The target is a metallo-beta-lactamase domain-containing protein from Bacillota.

Target sequence: MEIIKRPLGLYKANCYVLKEDNQSLIIDPGFHSKHIIEMVGDSTPLAVLLTHGHCDHVSALDEICEYYNIPAYLHEGDHELLQLIRRRPSVYKKKMFTQCIPLQEGILIIDPFHIRVYHTPGHSAGSVCFEIEGHLFTGDTIFKQNVGNSDNYNGDAEDLHKSLCKILELDDALLVEPGHKDSTILGDEKNFIKNLHI

Starting antibody Fv, numbered sequentially along each chain: VH: QVQLQQSGAELVKPGASVKLSCTPSGFSIDDYNIQWVKQRPEQGLEWIGRIIPRWDLIKYDPKFQGKATITADTSSNTAYLQLSSLTSEDTAVYYCASSFLGYDVRWAMAYWGQGTTVTVSS VL: DIEMTQSPSSLGVSVGEKVTMSCKSSQNLFNQHDNKNQLAWYQQKPGQSPKLLIYWASTRYSGVPDRFTGTGSGTDFTLTISSVKAEDLAVYYCQQGLAPLLTFGAGTKLELK

Folding the sequences together gives this model.
């Protein structure tokens, strides 16, 4: 599986394009749909996966879904965030209209991709992590030597704590692909996470 | 009812260029995808390409890259198809067609213009 | 490219007859995420623009008479007119919407005998 990563937009949110057998998945299309289309290249995109519903991870969602005629997946805990964005057109100029398929925790198969979804609320109510072929796409729950802020609209500090405890049980060898900043190895982050006072 | 008004017939010489227009009534062009379709005399429909004017996202059939240039102008609420280096092969009726953005059937062409006849003659 | 193959190229019919025509795609048009086949049918009468008849392989567009029926799935699709009227004499095109690069079939011409 090939992974193309670009920090996009003012907030430098990481957009990922995963490619296998000339087919692709797009994770967190935050900004700059033309740049994301270049990342997709000649591959056939199958779907958009959203780690959570904050604007810097979803602002090119409608563009990408309209251009490719593909679905988007978002945990229903964050569907309200998309409605809030749609009510503030001065920030995004146009209403967002893509209706997302609700993600559930567990196994999601979009062949050839086999995805394990972990519901990890805290940064937002609908935050998830995706495990795909040894990579863990953590959105804004875990970063290199940091964790997500839980003070946002539908964030919750106790939920974040429980989610981090859940992540500590995952395989040390997982490659963490965060919503911002650099990749890391989950095992290298576990001592930092254990020592947080949340 | 949505209407797509196209520009009038064109009689042009080989090697020239022509620019065709398509203007929707009732709604902003930013609410549509705009498709262009070619039909040669007594022949079928050929998809040329599409623009999504809201985001200036354009897709061409590879057969028309270099021949066709699709643009849109929000201030005039108009989409354009420019054809360059015209030959007799370009003699056809050119349709614009569309659907609304965000509909599940965004790829189905619900609204059609009346067509613009382009005749390329020596 | 997704190739669309229509057959027959023309049909001779009498008013009141039932007719069927075929459209085959080079790829499966079923989208598992919306559970719909990404296929449309258009009618083009002489001297007129095409008109959308059917989308999602079987859903009639607004104002289309119920004598027009789309069926099929995957790669094989059929348009049926249960009792042909004189006003139905036209060329019928299928079109796939699965890929961003849209493609049409070559058409089936419906003519009076």
């Amino acid at each position: 599986m090939e992974i193309i990563k670009r920090p996009l937009g003012l907030y430098k949110a990481n957009c990922y394009v995963l490619k296998e057998d000339n087919q692709s998945l797009i994770i967190d299309p935050g900004f700059h749909s033309k740049h994301i289309i270049e990342m997709v290249g000649d591959s056939t995109p199958l779907a958009v996966l959203l780690t959570h519903g904050h604007c810097d991870h979803v602002s090119a969602l409608d563009e990408i879904c309209e251009y490719y005629n593909i679905p988007a997946y978002l945990h229903e805990g964050d569907h309200e965030l998309l409605q809030l964005i749609r009510r503030r057109p001065s920030v995004y100029k146009k209403k967002m209209f893509t209706q997302c398929i609700p993600l559930q925790e567990g196994i999601l198969i979009i062949d050839p991709f086999h995805i394990r979804v972990y519901h990890t609320p805290g940064h937002s109510a609908g935050s998830v992590c995706f495990e795909i072929e040894g990579h863990l796409f953590t959105g804004d729950t875990i970063f290199k030597q940091n964790v997500g802020n839980s003070d946002n609209y539908n964030g919750d500090a106790e939920d974040l704590h429980k989610s981090l405890c859940k992540i500590l049980e995952l395989d040390d060898a997982l490659l963490v692909e965060p919503g911002h900043k650099d990749s890391t190895i989950l095992g290298d982050e576990k001592n930092f996470i254990k020592n947080l006072h949340i | 009812q949505v209407q797509l008004q196209q520009s009038g017939a064109e009689l042009v010489k080989p090697g020239a260029s022509v620019k065709l227009s398509c203007t929707p009534s009732g709604f902003s062009i930013d609410d549509y995808n705009i498709q262009w379709v070619k039909q040669r005399p007594e022949q079928g429909l050929e998809w040329i390409g599409r623009i999504i004017p809201r985001w200036d996202l354009i897709k061409y059939d590879p057969k028309f890259q270099g021949k066709a240039t699709i643009t849109a102008d929000t201030s005039s609420n108009t989409a354009y198809l420019q054809l360059s280096s015209l030959t007799s092969e370009d003699t056809a009726v050119y349709y614009c067609a569309s659907s609304f953005l965000g509909y599940d059937v965004r790829w189905a062409m619900a609204y059609w213009g009346q067509g613009t006849t382009v005749t390329v003659s020596s | 490219d997704i190739e669309m193959t229509q057959s027959p190229s023309s049909l001779g019919v009498s008013v009141g007859e039932k007719v069927t025509m075929s459209c085959k795609s080079s790829q499966n048009l079923f989208n598992q995420h919306d559970n719909k086949n990404q296929l449309a049918w258009y009618q083009q009468k002489p001297g007129q623009s095409p008109k959308l008849l059917i989308y999602w392989a079987s859903t009639r567009y607004s104002g289309v008479p119920d004598r027009f029926t789309g069926t099929g799935s995957g790669t094989d699709f059929t348009l049926t007119i249960s009792s042909v009227k004189a006003e139905d004499l036209a060329v019928y095109y299928c079109q796939q919407g699965l890929a961003p690069l849209l493609t049409f079939g070559a058409g089936t011409k419906l003519e009076l005998k």

All structures and outcomes here are computed predictions, and none comes from an experiment.

The first variant combines heavy-chain Asn33Ser in CDR-H1 with heavy-chain Leu101Asp in CDR-H3. Asn33 only grazes target Glu66, a helix residue, while Leu101 packs against both Glu66 and Phe97 of the target. The pair is predicted to be strongly deleterious, and no reliable binding pose emerges. Aspartate would place a negative charge beside a glutamate and an aromatic ring, a plausible cause, although a contribution from Ser33 cannot be excluded.

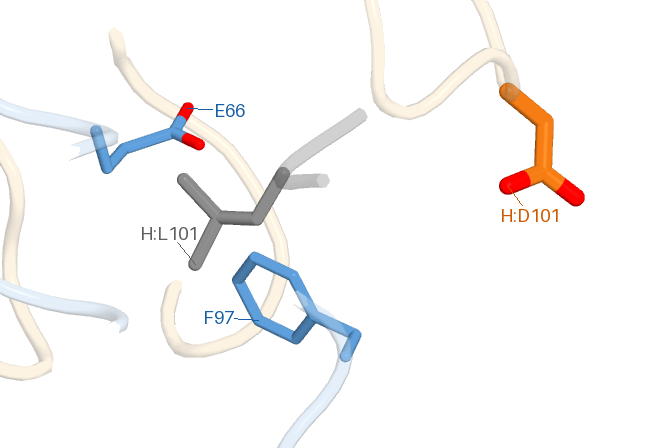
Heavy-chain Leu101Asp is laid onto the earlier design's pose beside target Glu66 and Phe97, with the old side chain gray, the new one orange and target residues blue. In every panel, a dashed line is a polar contact in that particular model; some don't hold up in repeat predictions, and the text doesn't count them.

Heavy-chain Arg54Asn and Ile58Thr both lie in CDR-H2. Arg54 rests against target Lys94 despite their like charges, and Ile58 has only marginal contact with target Tyr67. Predicted affinity is far lower, and the antibody cannot be placed with confidence. Any relief of charge repulsion may be outweighed by losing arginine's long packing surface, or threonine may unsettle the loop.

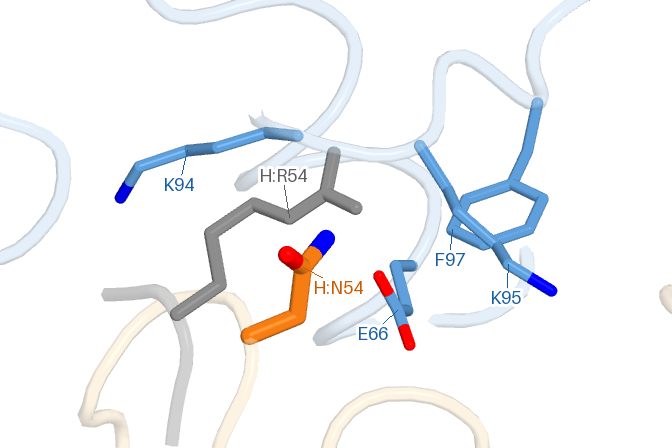
Heavy-chain Arg54Asn is shown with target Glu66, Lys94, Lys95 and Phe97.

In the same loop, heavy-chain Leu57Trp replaces a leucine that nestles among the target's helical residues Lys34, Glu63 and Tyr67. This variant is predicted to bind much worse. There is no dependable pose to inspect, but the rigid indole is probably too bulky for the space that leucine fills.

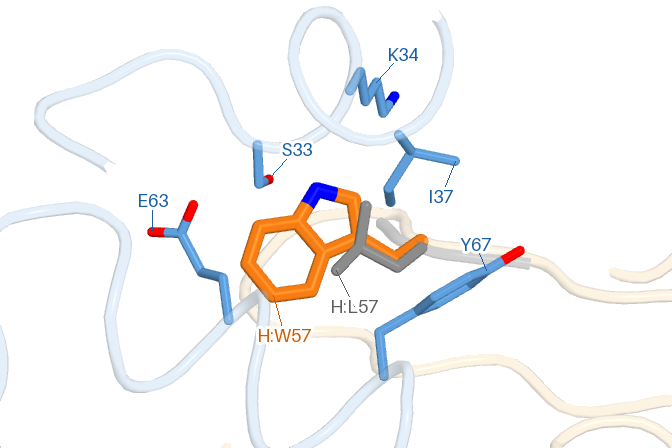
Heavy-chain Leu57Trp is laid onto the earlier design's pose among target Ser33, Lys34, Ile37, Glu63 and Tyr67.

Heavy-chain Trp55His alters a CDR-H2 residue that spreads across target Asp62, Glu63, Glu66 and Phe97. The modelled interface deteriorates sharply, leaving the binding position uncertain. Histidine's smaller, more polar ring presumably cannot cover both the acidic side chains and the neighboring phenylalanine.

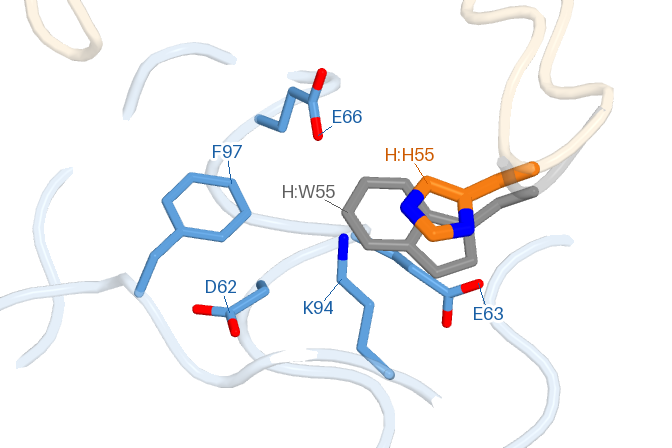
Heavy-chain Trp55His is shown with target Asp62, Glu63, Glu66, Lys94 and Phe97.

Heavy-chain Trp55Tyr offers a different ring to the same acidic patch and target Phe97. Predicted affinity falls steeply, again without a trustworthy pose. Together with the histidine result, this suggests that aromatic character is insufficient and that the site needs the breadth and shape of tryptophan's fused rings.

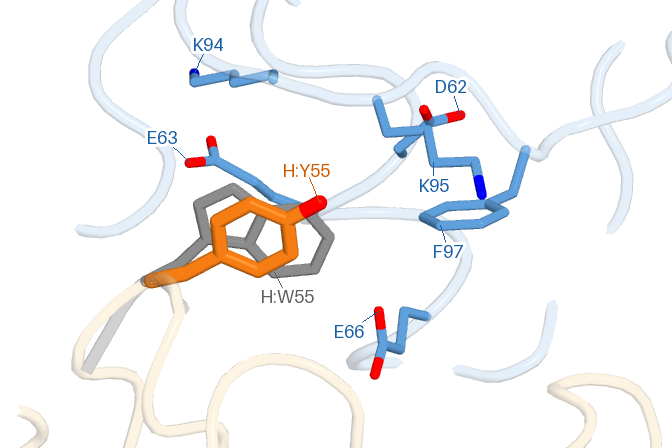
Heavy-chain Trp55Tyr is shown with target Asp62, Glu63, Glu66, Lys94, Lys95 and Phe97.

In CDR-L3, light-chain Pro100His changes a residue that lies against target Tyr68. The mutation is predicted to be neutral and is not kept. Histidine maintains the contact, and heavy-chain Arg106 picks up a hydrogen bond to target Asn69 without evident benefit. Either ring seems able to supply a surface for the tyrosine.

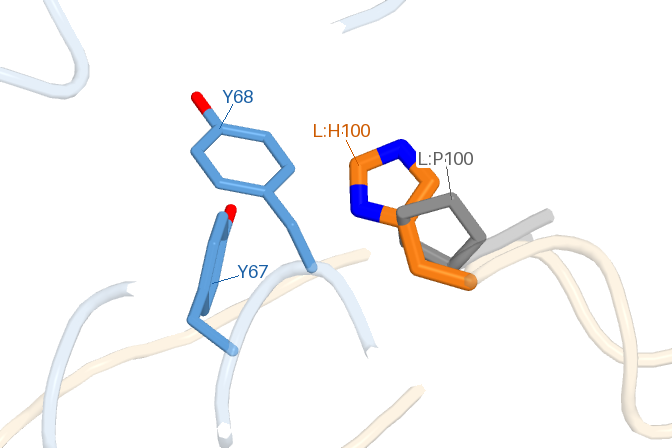
Light-chain Pro100His is shown with target Tyr67 and Tyr68.

Light-chain Asn31Arg is in CDR-L1, where the asparagine only brushes Asn69, a loop residue just past the target's helix. Predicted affinity is higher, and this becomes the best design so far. Arginine forms a hydrogen bond to the backbone of target Asn69. Its longer, flexible side chain probably bridges a gap that asparagine cannot.

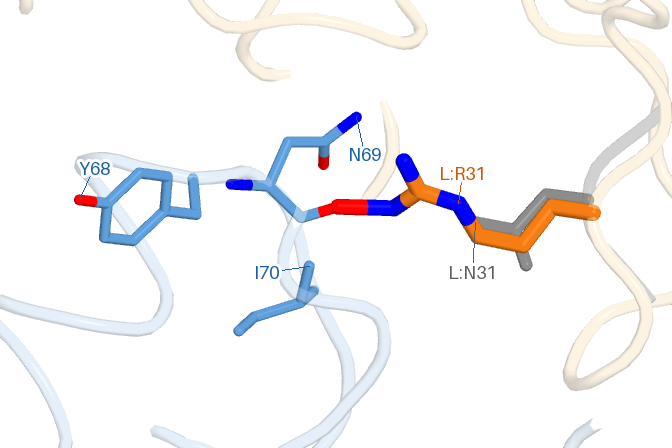
Light-chain Asn31Arg is shown with target Tyr68, Asn69 and Ile70.

With that arginine in place, heavy-chain Trp107Phe trims a CDR-H3 ring that makes only glancing contact with target Asn69. The modelled interface improves, and the mutation is carried forward. Phenylalanine itself has little contact with Asn69, but heavy-chain Arg50 now packs against target Tyr67 and hydrogen-bonds to its backbone, while light-chain Gln38 hydrogen-bonds to target Asn69. The smaller ring may let these surrounding residues settle closer to the target.

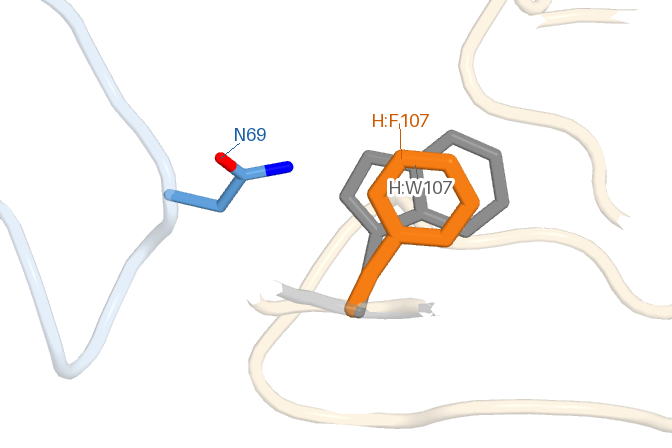
Heavy-chain Trp107Phe is shown with target Asn69.

The next mutation is heavy-chain Leu101Ile. In the best design so far, this leucine touches target Glu66 and Met96. Predicted affinity is essentially unchanged, so leucine stays. Isoleucine packs against target Glu66 and Phe97, suggesting that a nonpolar side chain of the same size serves equally well despite different branching.

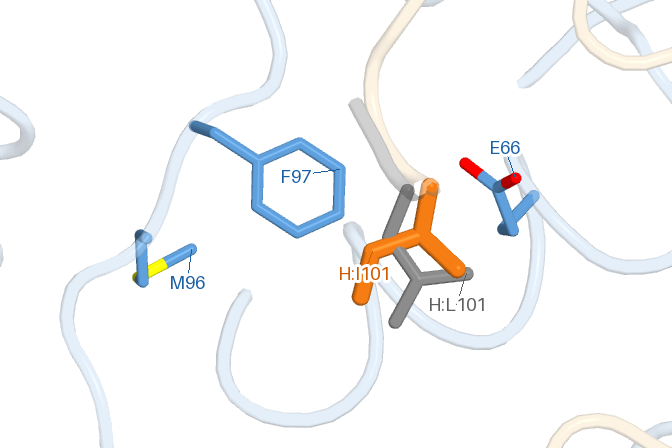
Heavy-chain Leu101Ile is shown with target Glu66, Met96 and Phe97.

Heavy-chain Leu57Gln is paired with light-chain Arg31Asn, which restores the starting residue. Leu57 sits among target Lys34, Glu63 and Tyr67, and Arg31 bonds to the backbone of target Asn69. The variant is predicted to bind far worse and yields no credible pose. The reversion likely costs something, but the starting design docks with Asn31, so suspicion falls mainly on polar glutamine in a site suited to leucine. The two effects are not separated here.

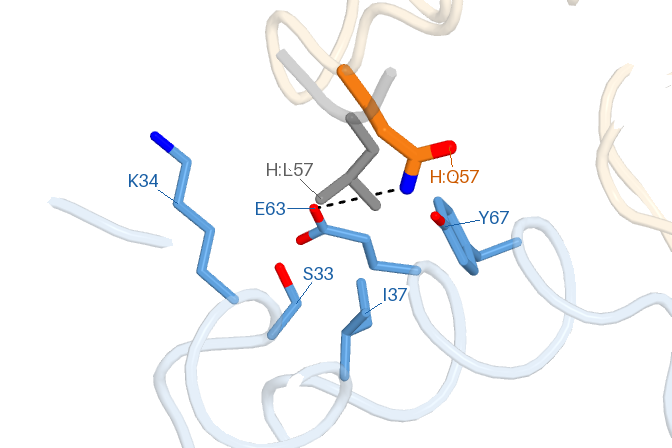
Heavy-chain Leu57Gln is shown with target Ser33, Lys34, Ile37, Glu63 and Tyr67.

Heavy-chain Arg50Trp, in CDR-H2, replaces the arginine that packs against target Tyr67 and bonds to its backbone. The predicted effect is neutral, and arginine is retained. Tryptophan keeps the packing without the hydrogen bond. Either that bond contributes little, or the broad ring compensates for its loss.

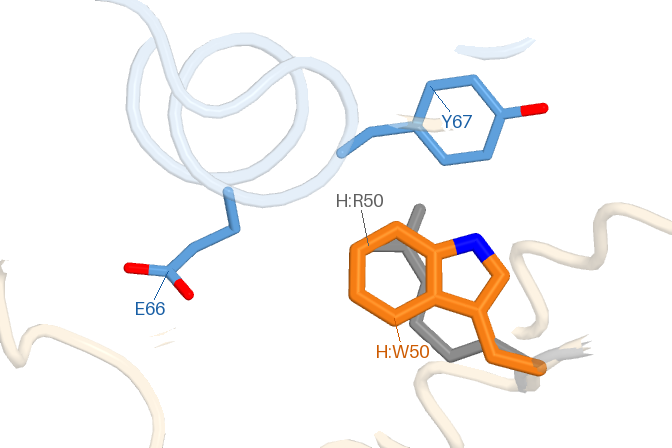
Heavy-chain Arg50Trp is shown with target Glu66 and Tyr67.

Another variant joins heavy-chain Ile52Leu in CDR-H2 with heavy-chain Leu101Ile. Both original residues lean on target Glu66, and Leu101 also meets target Met96. It is predicted to bind about as well as the best design so far and is set aside. Leu52 reaches target Tyr67 as well as Glu66, and Ile101 meets target Glu66 and Phe97. However, packing is lost between heavy-chain Arg50 and target Tyr67, and between light-chain Ala99 and target Tyr68. The swaps appear simply to redistribute contact.

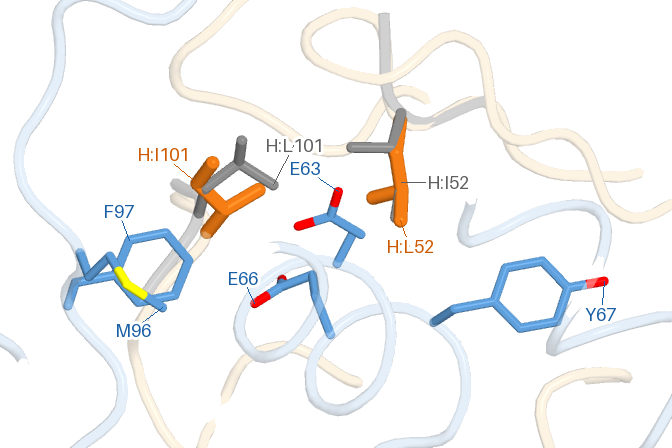
Heavy-chain Leu101Ile and Ile52Leu are shown with target Glu63, Glu66, Tyr67, Met96 and Phe97.

Heavy-chain Tyr103Thr in CDR-H3 comes together with light-chain Gln38Asp in CDR-L1. Tyr103 scarcely reaches target Glu66, whereas Gln38 hydrogen-bonds to target Asn69. The combination is predicted to be beneficial, and both mutations enter the best design so far. Thr103 makes no lasting target contact, and Asp38 preserves the bond to Asn69. New hydrogen bonds run from heavy-chain Arg106 to the backbone of target Ile70 and from light-chain Gln32 to that of target Asp111. Meanwhile, Arg106 stops packing against target Glu66, and light-chain Arg31 loses its backbone bond to target Asn69. The smaller side chains may allow the loops to reseat, but neither mutation can be credited alone.

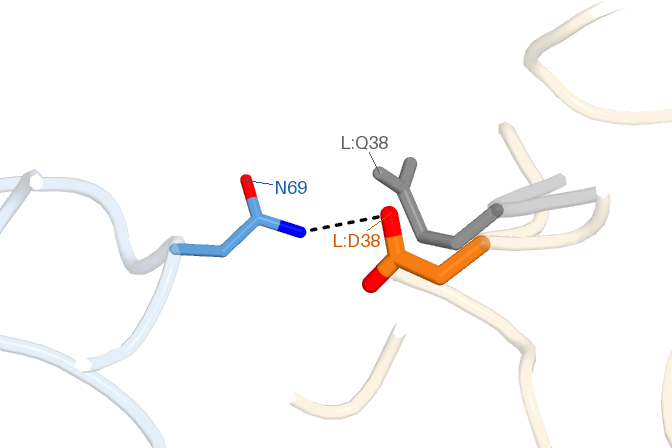
Light-chain Gln38Asp is shown with target Asn69.

Light-chain Asp38Asn then removes the charge from this hydrogen-bonding partner of target Asn69. Predicted affinity holds steady, and aspartate remains. Asparagine makes the bond too, so the negative charge appears dispensable. Elsewhere, heavy-chain Leu57 and Phe107 gain packing with target Ile37 and Glu66, respectively. In exchange, heavy-chain Arg50 and Leu101 lose packing with target Tyr67 and Glu66, and heavy-chain Arg106 loses its bond to the backbone of target Cys65.

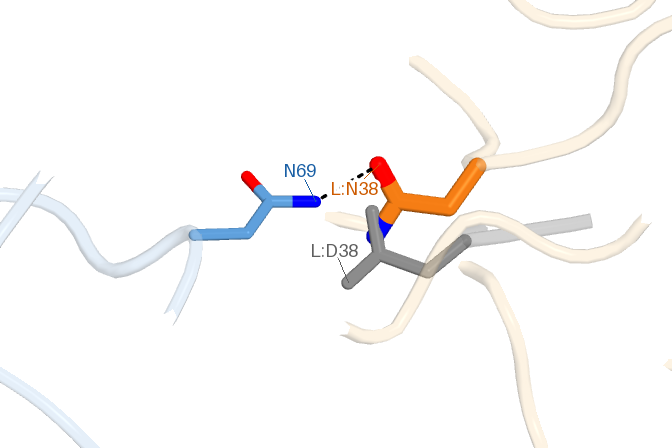
Light-chain Asp38Asn is shown with target Asn69.

Heavy-chain Arg50Gln and Leu101Val shorten two side chains at once. Arg50 packs against and bonds to target Tyr67, while Leu101 now lies against target Glu66 and Phe97. The modelled interface deteriorates, and the pair is dropped. Val101 keeps leucine's partners, but Gln50 hardly reaches Tyr67. Heavy-chain Ile52, Leu57 and Ile58 gain contacts with target Tyr67 or Ile37, yet the bonds to the backbones of target Ile70 and Asp111 disappear, as does the packing of light-chain Ala99 against target Tyr68. Since tryptophan is tolerated at heavy-chain position 50, lost bulk is a likelier cause than lost charge, though the smaller valine may share responsibility.

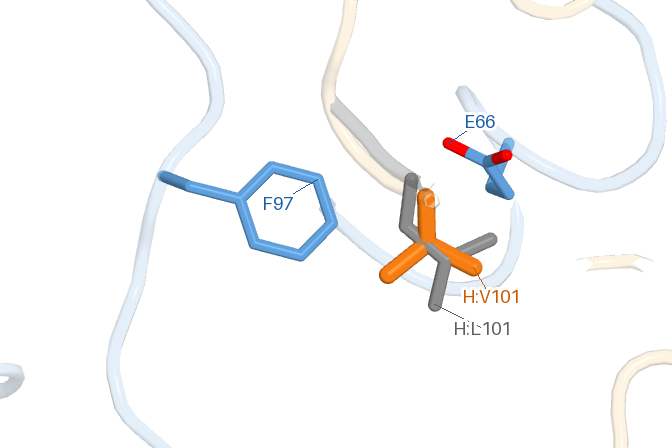
Heavy-chain Leu101Val is shown with target Glu66 and Phe97.

Heavy-chain Asp30Glu lengthens a CDR-H1 side chain that has no persistent contact with the target. The mutation is predicted to be neutral and is not adopted. Glutamate just reaches target Lys94, and such a fleeting encounter probably adds little even between opposite charges.

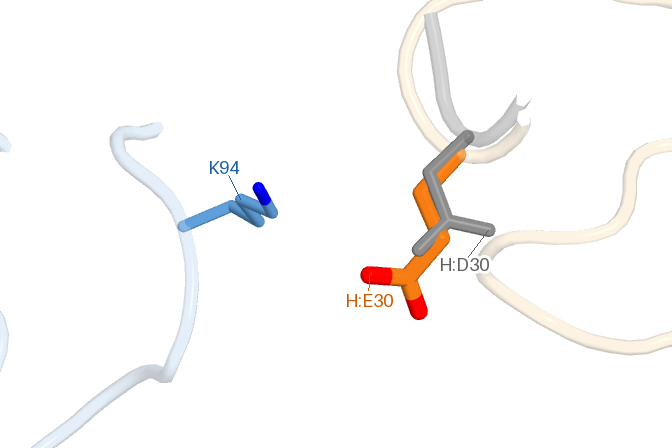
Heavy-chain Asp30Glu is shown with target Lys94.

The best design overall carries heavy-chain Tyr103Thr and Trp107Phe with light-chain Asn31Arg and Gln38Asp. It is predicted to bind far better than the starting antibody, and its interface is modelled with confidence.

Final sequence: VH: QVQLQQSGAELVKPGASVKLSCTPSGFSIDDYNIQWVKQRPEQGLEWIGRIIPRWDLIKYDPKFQGKATITADTSSNTAYLQLSSLTSEDTAVYYCASSFLGTDVRFAMAYWGQGTTVTVSS VL: DIEMTQSPSSLGVSVGEKVTMSCKSSQNLFRQHDNKNDLAWYQQKPGQSPKLLIYWASTRYSGVPDRFTGTGSGTDFTLTISSVKAEDLAVYYCQQGLAPLLTFGAGTKLELK

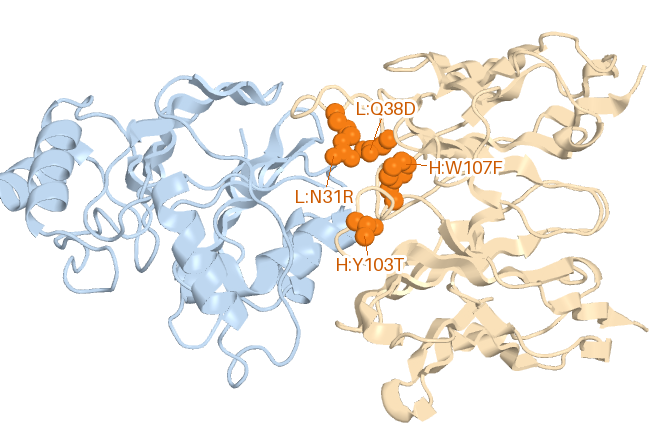
The whole final complex is shown with the target pale blue, the antibody pale orange and the side chains that differ from the start as orange spheres.

The predictions favor a binder that covers the target's helical surface from Asp62 to Tyr68 with closely fitted side chains. In the heavy chain, this means tryptophan at 55, leucine at 57, leucine or isoleucine at 52 and 101, and a large residue such as arginine or tryptophan at 50. Heavy-chain Asp56 and Arg106 form salt bridges with target Lys34 and Glu66, respectively, although neither is tested by mutation.

Around target Asn69, the predictions favor polar partners with room to settle. These include aspartate or asparagine at light-chain 38, in a design with threonine at heavy-chain 103 and phenylalanine at heavy-chain 107. Arginine is also favored at light-chain 31, even though its hydrogen bond does not survive into the final model.

The clearest things to avoid are a smaller ring at heavy-chain 55 and a much bulkier residue at heavy-chain 57. On the weaker evidence of paired mutations, the predictions also disfavor a polar residue at heavy-chain 57, an acid at heavy-chain 101, and shorter side chains at heavy-chain 50 and 54.